The surface this binder covers is a glutamate-rich stretch of helix, a neighbouring loop and the edge of another helix on the target, a DUF7793 domain-containing protein from a Bacteroidota bacterium. The binder is a nanobody, numbered sequentially along its chain rather than by an antibody scheme. Every structure and binding effect described here is a computational prediction, not a measurement.

Target sequence: MENTSNTIETRTSSVWLGVDNIIRVIKKPGCEENLEDAKEVIAAITEISQGKTYPSLVNFRGLKSQDEEAQKFYADWFSEKQGNACALIIGAFDNQALAKDFVEDKHPTTPTKVFRTEDSAITWLRGFLRPEV

Starting binder: QVQLQESGGGLVQPGGSLRLSCAASGDVSGYLSKGWYRQSPGKQRELVATILLTGTAAHVYSVKGRFTISRENAKNAWYLQMNSLKPEDTGVYYCHALKSPDSNSWGQGTQVTVSS

Predicted structure:
């Protein structure tokens, strides 16, 4: 997919709005996220989206850990964005538990699902896109 | 609610430089981001550059290498140094401060015009 959107690099993530109107958040390899990191990522999303609501693809594969305060901050933010959908992309092992905790324990009110491939996640997220007009 | 005031706009020839300043009426050091947007005639307001809570700066592709955002937390101020200006940089520039995802402030805007 051609990326013509601008990318904001945070300590833990690359963040951009794709040409398909899906926000991408790619966790950097081996990162450990705290609350300050979560605030930075959410600020990046807010700036890129200009406050508008878009479906989000969050690639967890690089994420080693995410503390409880960060998880709560993300979950609270996603729950406030009605009509948002969030797809979490996991790898084989370490980040599977993090994705499960987010979906089950923090339980955001916005539709949230776990995927193993970006293609399946994007297909699902497209069902939440809104017409421009 | 903090109030934001831009300064430094004006008329400049292509290739010239301007420095925009934003002053906030109160403490913005803990805000999630502080930045600059612009609006060209007939277009929607777009992000130009932002500086995040940790000091990480981001610039849109069209201005990368030409514009530099910076901040002075002690003065509740941030700046946009604009070099190598082009006619397509013409527009109203707004400073913007994001306190939280649901709470932001905008300046009144300052005109930047790049023409021969």
């Amino acid at each position: 997919m051609e990326n013509t959107s601008n990318t904001i690099e945070t300590r833990t993530s690359s963040v951009w709005l794709g040409v398909d109107n899906i926000i991408r958040v790619i966790k950097k390899p081996g990162c450990e996220e705290n609350l300050e990191d979560a605030k930075e990522v959410i600020a990046a999303i807010t700036e890129i989206s200009q406050g508008k609501t878009y479906p989000s693809l969050v690639n967890f594969r690089g994420l080693k850990s995410q503390d409880e305060e960060a998880q709560k901050f993300y979950a609270d933010w996603f729950s406030e964005k009605q009509g948002n959908a969030c797809a979490l992309i996991i790898g084989a092992f370490d980040n599977q538990a993090l994705a499960k905790d987010f979906v089950e324990d923090k339980h955001p009110t916005t539709p949230t699902k776990v995927f193993r491939t970006e293609d399946s996640a994007i297909t699902w997220l497209r069902g939440f896109l809104r017409p421009e007009v | 609610q903090v109030q934001l005031q831009e300064s430094g706009g004006g008329l400049v020839q292509p290739g010239g430089s301007l420095r925009l300043s934003c002053a906030a009426s109160g403490d913005v050091s803990g805000y999630l981001s502080k930045g600059w947007y612009r609006q060209s005639p007939g277009k929607q307001r777009e992000l130009v550059a932002t500086i995040l809570l940790t000091g990480t700066a981001a610039h849109v592709y069209s201005v990368k290498g030409r514009f530099t955002i910076s901040r002075e937390n002690a003065k509740n101020a941030w700046y946009l140094q604009m070099n190598s200006l082009k006619p397509e940089d013409t527009g109203v520039y707004y400073c913007h401060a994001l306190k939280s995802p649901d709470s932001n402030s905008w300046g009144q805007g300052t005109q930047v015009t790049v023409s021969s």

At the start, the binder's Ser33 and Tyr37 hydrogen-bond to the target's Glu47, and its Thr54 to Glu40. The binder's Leu32 and Leu98 rest on the same helix, Ala58 meets the target's loop at Ile8, and Pro101 lies against the target's Ile42 and Trp77. All substitutions are in the binder. Each candidate is built from and compared with the reference, the best design so far.

Could serine 33 to aspartate, leucine 53 to asparagine and proline 101 to histidine boost predicted affinity?

Result: No, they likely reduce it sharply, and no reliable pose emerges. Aspartate would put a negative charge where Ser33 hydrogen-bonds to the target's Glu47, and histidine would disturb Pro101's fit against Ile42 and Trp77. Either could hurt, whereas Leu53 only grazes the target's Glu36.

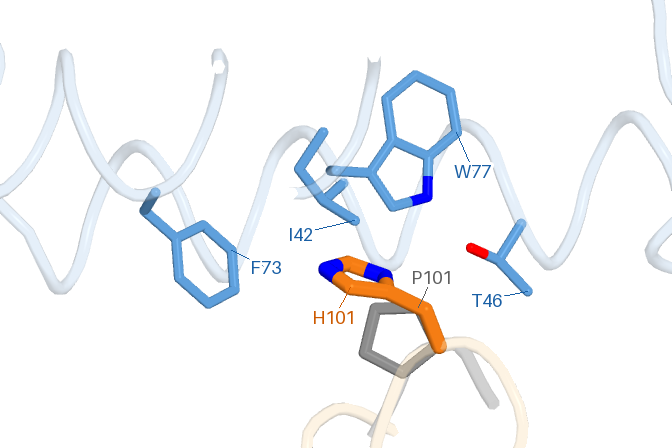
Proline 101 to histidine, overlaid on the reference pose near the target's Ile42 and Trp77, with the old side chain gray, the new one orange and target residues blue. Only one of the repeated predictions is pictured each time, with dashes for its possible hydrogen bonds; a bond that most other predictions lack is treated as absent in the text.

Would ordering serine 33 to lysine, leucine 53 to proline and threonine 54 to isoleucine give me a better predicted binder?

Result: No, a much worse one, which the modelling cannot place with confidence. Lysine complements the target's Glu47 in charge but may be too long for Ser33's space. Isoleucine lacks the hydroxyl that Thr54 offers the target's Glu40, and proline may distort the binder's CDR2 loop.

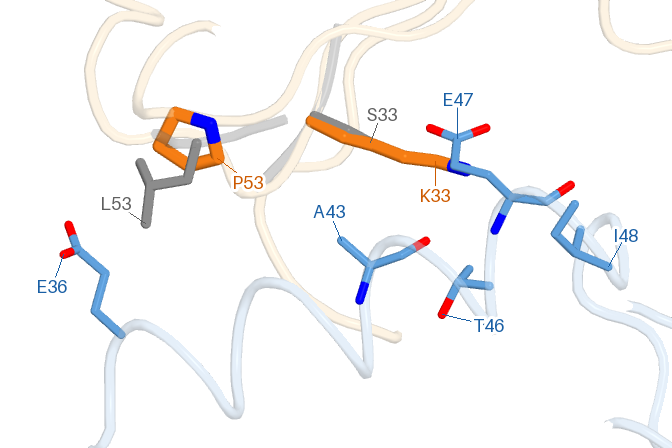
Serine 33 to lysine and leucine 53 to proline, overlaid on the reference pose near the target's Glu36 and Glu47.

If I drop leucine 53 to tyrosine, alanine 58 to arginine and proline 101 to serine from the panel, am I missing a better predicted binder?

Result: No, expected binding declines steeply, and the pose is uncertain. The binder's small Ala58 sits against the target's Ile8, where arginine may not fit. Serine also gives up the proline ring that meets the target's Ile42 and Trp77.

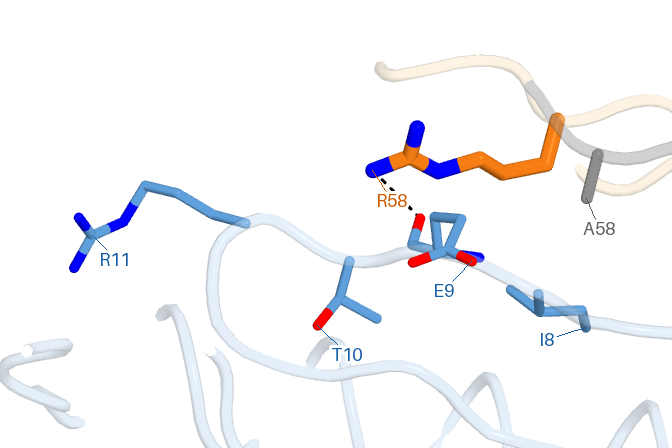
Alanine 58 to arginine beside the target's Ile8, Glu9, Thr10 and Arg11.

Do serine 33 to valine and threonine 56 to aspartate make the modelled binder stickier?

Result: No, far less sticky, with no dependable pose. Valine cannot reproduce Ser33's hydrogen bond to the target's Glu47. The binder's Thr56 only brushes the target's Glu9 and Glu40, but an aspartate there could repel both.

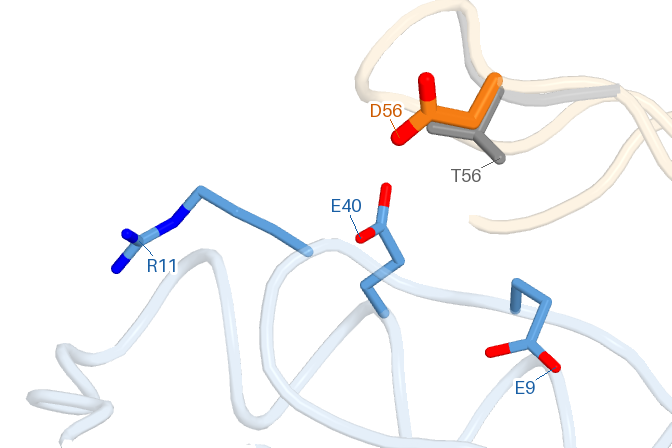
Threonine 56 to aspartate, overlaid on the reference pose near the target's Glu9, Arg11 and Glu40.

How would you describe the predicted impact of threonine 54 to serine and alanine 58 to serine?

Result: Positive, most likely. The binder's Ser54 gives up threonine's packing on the target's Glu36 and Glu40, but hydrogen-bonds to Glu40 through both side chain and backbone. Ser58 keeps the contact with the target's Ile8 and adds a hydrogen bond to the Glu9 backbone. The binder's Leu47 and Thr50 now reach Ile8 too, and Leu52 reaches Thr10, suggesting that small hydroxyl side chains let the surfaces settle closer. Both serines enter the reference.

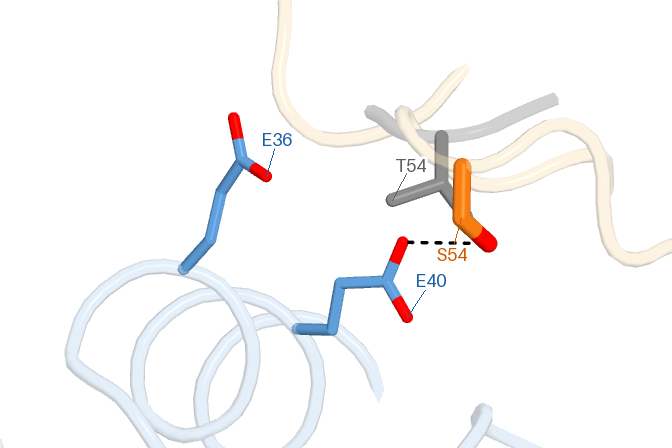
Threonine 54 to serine beside the target's Glu36 and Glu40.

Could threonine 56 to arginine, aspartate 102 to tyrosine and asparagine 104 to serine raise predicted affinity?

Result: Yes, they likely boost it. The binder's Arg56 extends threonine's contact with the target's Glu9 to Thr10 as well. Tyr102 trades aspartate's salt bridge with the target's Lys81 for packing against Trp77 and Glu80, plausibly a good exchange beside an aromatic ring and an acid. Binder position 104 makes no lasting contact either way. All three carry forward, their shares in the gain unresolved.

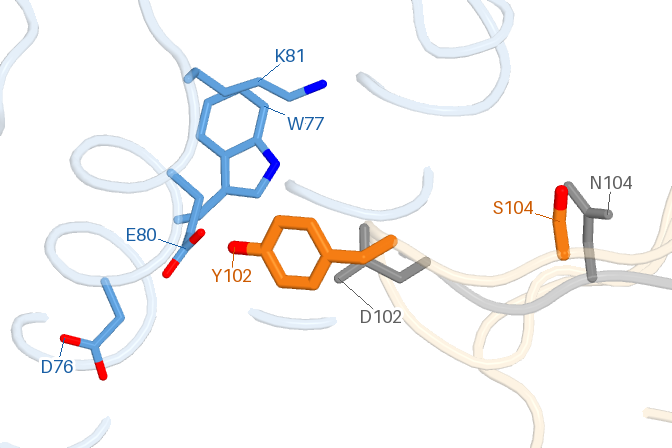
Aspartate 102 to tyrosine and asparagine 104 to serine, with the target's Trp77, Glu80 and Lys81.

Would ordering leucine 32 to phenylalanine, serine 33 to arginine and serine 54 to arginine get me a better predicted binder?

Result: No, a far worse one, without a trustworthy pose. The binder's Leu32 rests on the target's Lys39 and Ala43, while the serines bond to Glu47 and Glu40. All three replacements are larger, so crowding against the helix may outweigh any charge attraction.

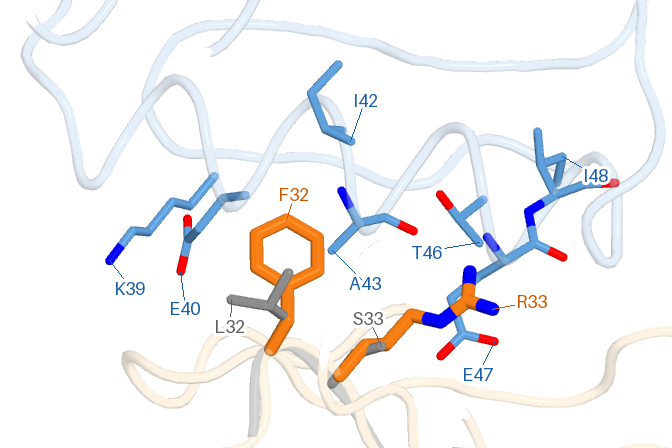
Leucine 32 to phenylalanine and serine 33 to arginine, overlaid on the reference pose near the target's Lys39, Ala43 and Glu47.

If I drop leucine 53 to tyrosine, serine 54 to glutamate and arginine 56 to threonine, am I missing a better predicted binder?

Result: No, expected binding falls a long way. The binder's Glu54 keeps the backbone hydrogen bond to the target's Glu40, but replaces serine's side-chain bond with a like charge, a probable source of repulsion. Thr56 loses arginine's contact with the target's Thr10, and Tyr53, like leucine, hardly reaches the target.

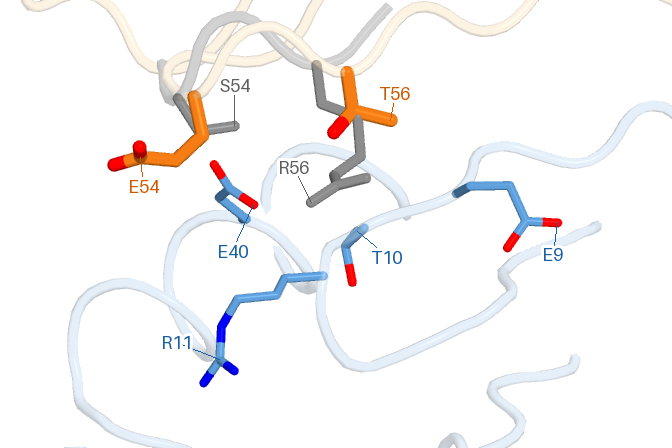
Serine 54 to glutamate and arginine 56 to threonine beside the target's Glu9, Thr10 and Glu40.

Do serine 58 to glycine and leucine 98 to phenylalanine make the modelled binder stickier?

Result: No, much less sticky. Glycine loses Ser58's hold on the target's Ile8 and Glu9 backbone. The binder's Phe98 meets the target's Ala43 and Thr46 as leucine does, but its Leu32 loses Ala43, Leu52 loses Thr10, and the Ser54 backbone lets go of Glu40. The larger ring may be wedging the surfaces apart.

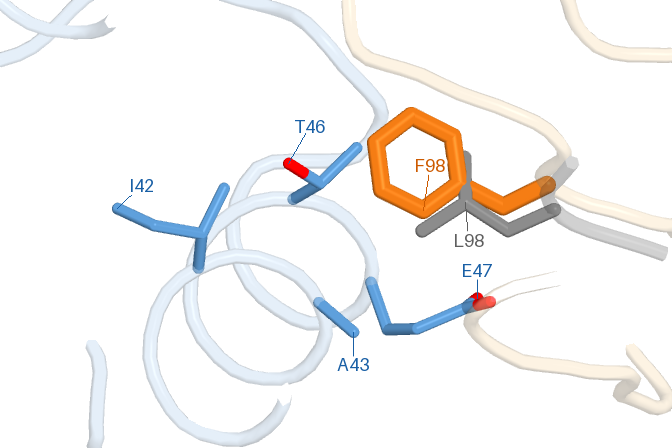
Leucine 98 to phenylalanine beside the target's Ala43 and Thr46.

How would you describe the predicted impact of leucine 52 to phenylalanine and leucine 53 to lysine?

Result: Positive, most likely. The binder's Leu52 touches the target's Thr10 and Glu40; Phe52 adds Ile8, Ala43 and Ala44, apparently filling a hydrophobic hollow between loop and helix. Lys53 only skims the target's Glu36. The binder's Arg56 gains a salt bridge to Glu40, though it also nears the like-charged Arg11, and Ser54 loses its backbone bond to Glu40. Both substitutions join the reference.

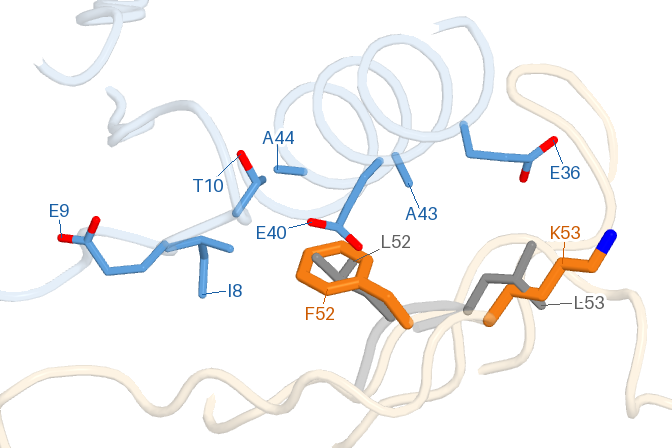
Leucine 52 to phenylalanine and leucine 53 to lysine, with the target's Ile8, Thr10, Glu36, Glu40, Ala43 and Ala44.

Could serine 33 to glycine, leucine 98 to phenylalanine and tyrosine 102 to serine boost predicted affinity?

Result: No, they likely reduce it greatly. The binder's Gly33 loses the hydrogen bond to the target's Glu47, and Ser102 no longer reaches Trp77. Phe98 keeps leucine's partners, but again the binder's Leu32 leaves the target's Ala43, and Pro101 leaves Ile42, consistent with too much bulk at 98.

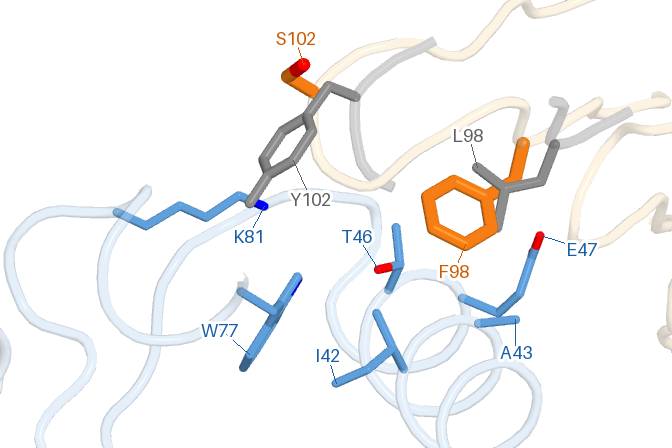
Leucine 98 to phenylalanine and tyrosine 102 to serine, with the target's Ala43, Thr46 and Trp77.

Would ordering threonine 50 to lysine and serine 58 to histidine give me a better predicted binder?

Result: No, a much worse one, whose placement is unresolved. The binder's Thr50 and Ser58 both nestle against the target's Ile8, and Ser58 bonds to the Glu9 backbone. A long charged chain and a ring probably overfill that space.

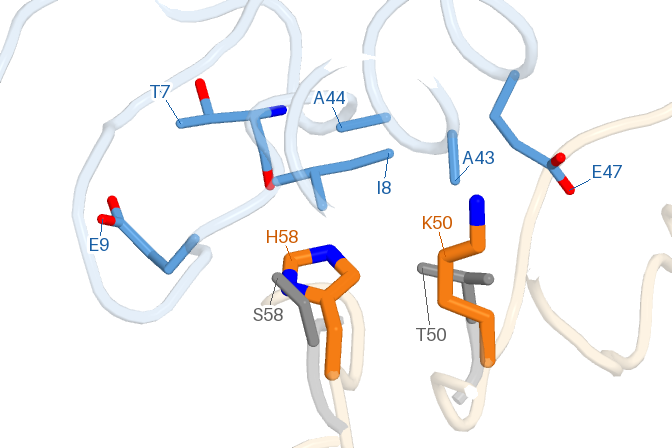
Threonine 50 to lysine and serine 58 to histidine, overlaid on the reference pose near the target's Ile8 and Glu9.

If I drop threonine 50 to serine and phenylalanine 52 to leucine, am I missing a better predicted binder?

Result: No, expected binding declines. Without threonine's methyl group, the binder's Ser50 scarcely meets the target's Ile8, and Leu52 surrenders the ring's contacts with Ile8, Ala43 and Ala44. The binder's Lys53 gains a salt bridge to Glu36 while Arg56 loses its own to Glu40. Poorer hydrophobic filling is the likely cost.

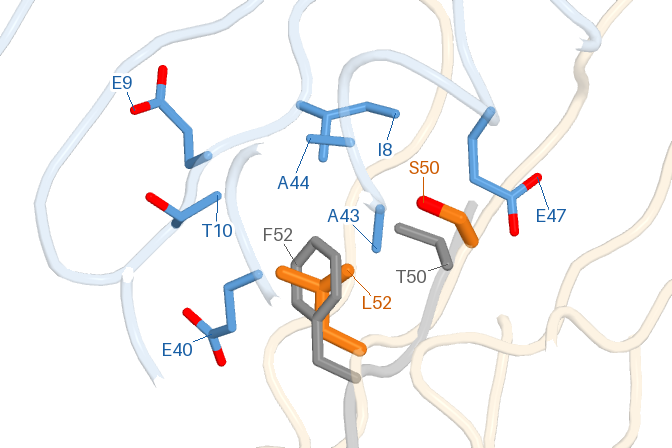
Phenylalanine 52 to leucine and threonine 50 to serine beside the target's Ile8, Thr10, Ala43 and Ala44.

Do serine 54 to glycine and leucine 98 to serine make the modelled binder stickier?

Result: No, far less sticky. Glycine removes Ser54's hydrogen bond to the target's Glu40. The binder's Ser98 finds a hydrogen bond to Glu47 but abandons leucine's packing on Ala43 and Thr46, and its Arg45 releases the target's Gln50. The new bond apparently cannot cover these losses.

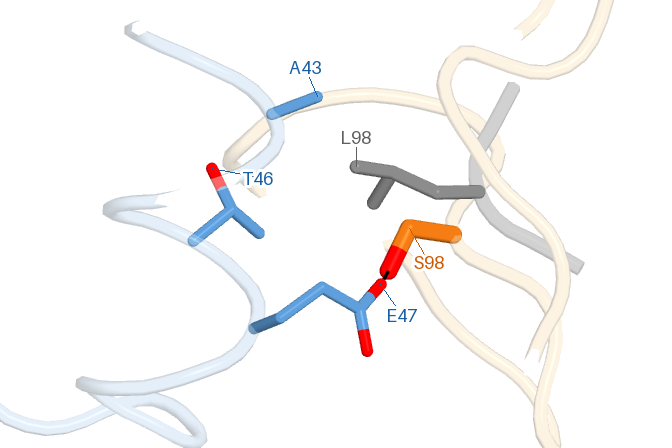
Leucine 98 to serine beside the target's Ala43, Thr46 and Glu47.

How would you describe the predicted impact of arginine 56 to leucine and tyrosine 102 to tryptophan?

Result: Negligible, most likely, so the reference stays. The binder's Leu56 still touches the target's Thr10, shedding both the Glu40 salt bridge and the like-charge contact with Arg11. Trp102 keeps the contact with the target's Trp77 and adds packing and a hydrogen bond at Glu80. The effects may cancel, or each may be small.

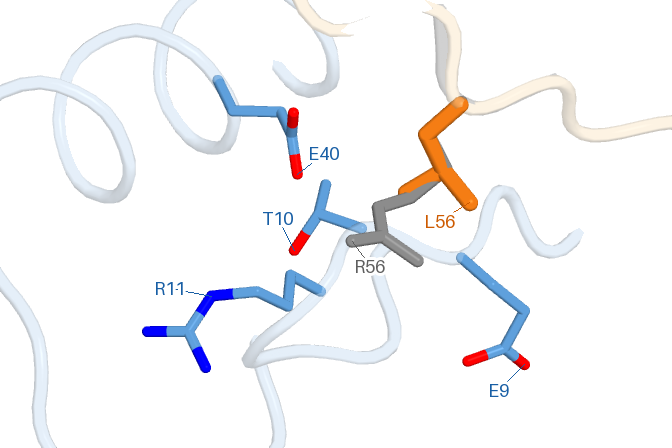
Arginine 56 to leucine beside the target's Thr10, Arg11 and Glu40.

Could serine 54 to asparagine, arginine 56 to histidine and tyrosine 102 to lysine raise predicted affinity?

Result: No, they likely lower it sharply. The binder's Asn54 loses serine's hydrogen bond to the target's Glu40, and His56 offers Glu40 a hydrogen bond in place of a salt bridge. Lys102 pairs with the target's Glu80 but leaves Trp77. Since losing Arg56 can be tolerated, positions 54 and 102 are the stronger suspects.

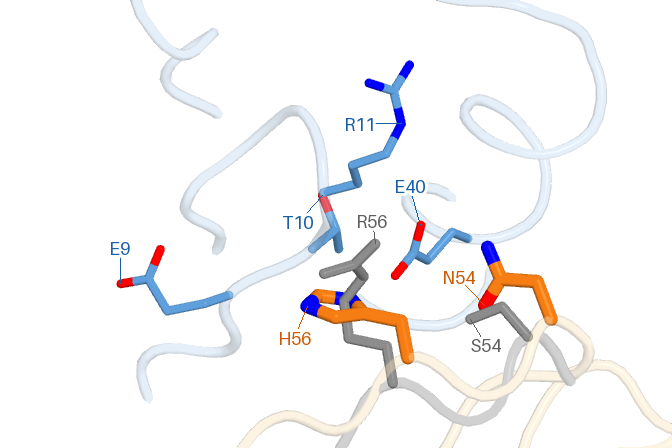
Arginine 56 to histidine and serine 54 to asparagine beside the target's Thr10, Arg11 and Glu40.

Would ordering serine 58 to arginine and tyrosine 102 to tryptophan get me a better predicted binder?

Result: No, a far worse one, and no convincing pose forms. Tryptophan has already proved able to replace Tyr102 against the target's Trp77. That points to arginine, which is probably too large for Ser58's place against the target's Ile8 and Glu9 backbone.

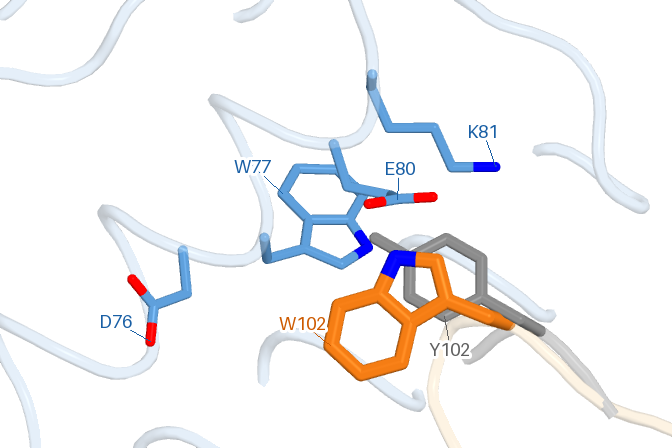
Tyrosine 102 to tryptophan beside the target's Trp77, Glu80 and Lys81.

If I drop serine 54 to glycine and serine 58 to methionine, am I missing a better predicted binder?

Result: No, expected binding declines heavily. Both serines' hydrogen bonds, to the target's Glu40 and Glu9 backbone, disappear. The binder's Met58 still touches the target's Ile8, but its Leu47 and Thr50 no longer do, as though the longer side chain holds the loop away.

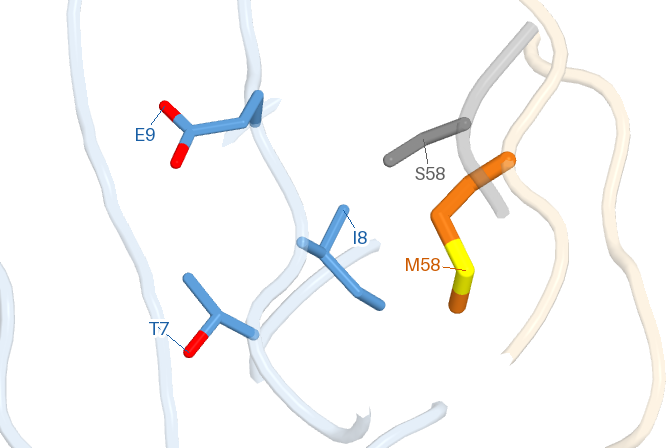
Serine 58 to methionine beside the target's Thr7, Ile8 and Glu9.

The best design overall is the reference carrying Phe52, Lys53, Ser54, Arg56, Ser58, Tyr102 and Ser104. It is predicted to bind far better than the start, with a confidently modelled interface.

Final binder: QVQLQESGGGLVQPGGSLRLSCAASGDVSGYLSKGWYRQSPGKQRELVATIFKSGRASHVYSVKGRFTISRENAKNAWYLQMNSLKPEDTGVYYCHALKSPYSSSWGQGTQVTVSS

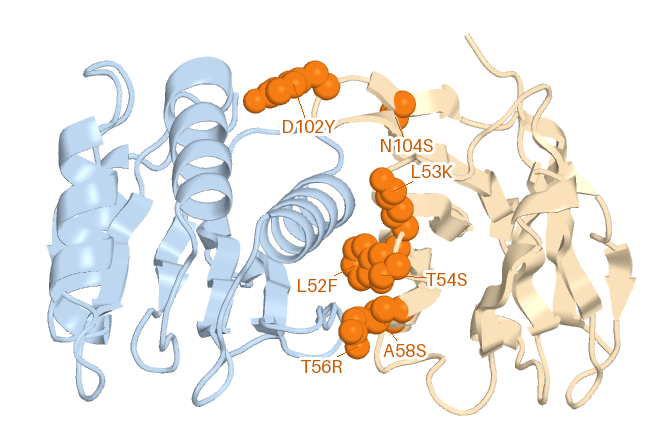
The final complex, with the target pale blue, the binder pale orange and side chains that differ from the start as orange spheres.

What does this target want from a binder? No substitution is tested alone, so each preference is an inference. The predictions favor small hydroxyl side chains at the close polar contacts: binder Ser33 for the target's Glu47, Ser54 for Glu40, and Ser58 for the Glu9 backbone. The binder's Tyr37 and His96 also bond to Glu47, and its Arg45 to Gln50.

They also favor well-fitted hydrophobic contacts: binder Phe52 between the target's loop and helix, Thr50 against Ile8, Leu32 and Leu98 over Ala43, Pro101 against Ile42 and Trp77, and tyrosine or tryptophan at 102 beside Trp77. Binder position 56 looks more forgiving, while 53 and 104 contribute little direct contact.

The predictions disfavor bulky side chains at binder positions 33, 50, 54 and 58, even positive ones facing a glutamate. They also argue against glycine in place of the bonding serines, acids beside the target's Glu40 or Glu47, and either phenylalanine or serine in place of the binder's Leu98.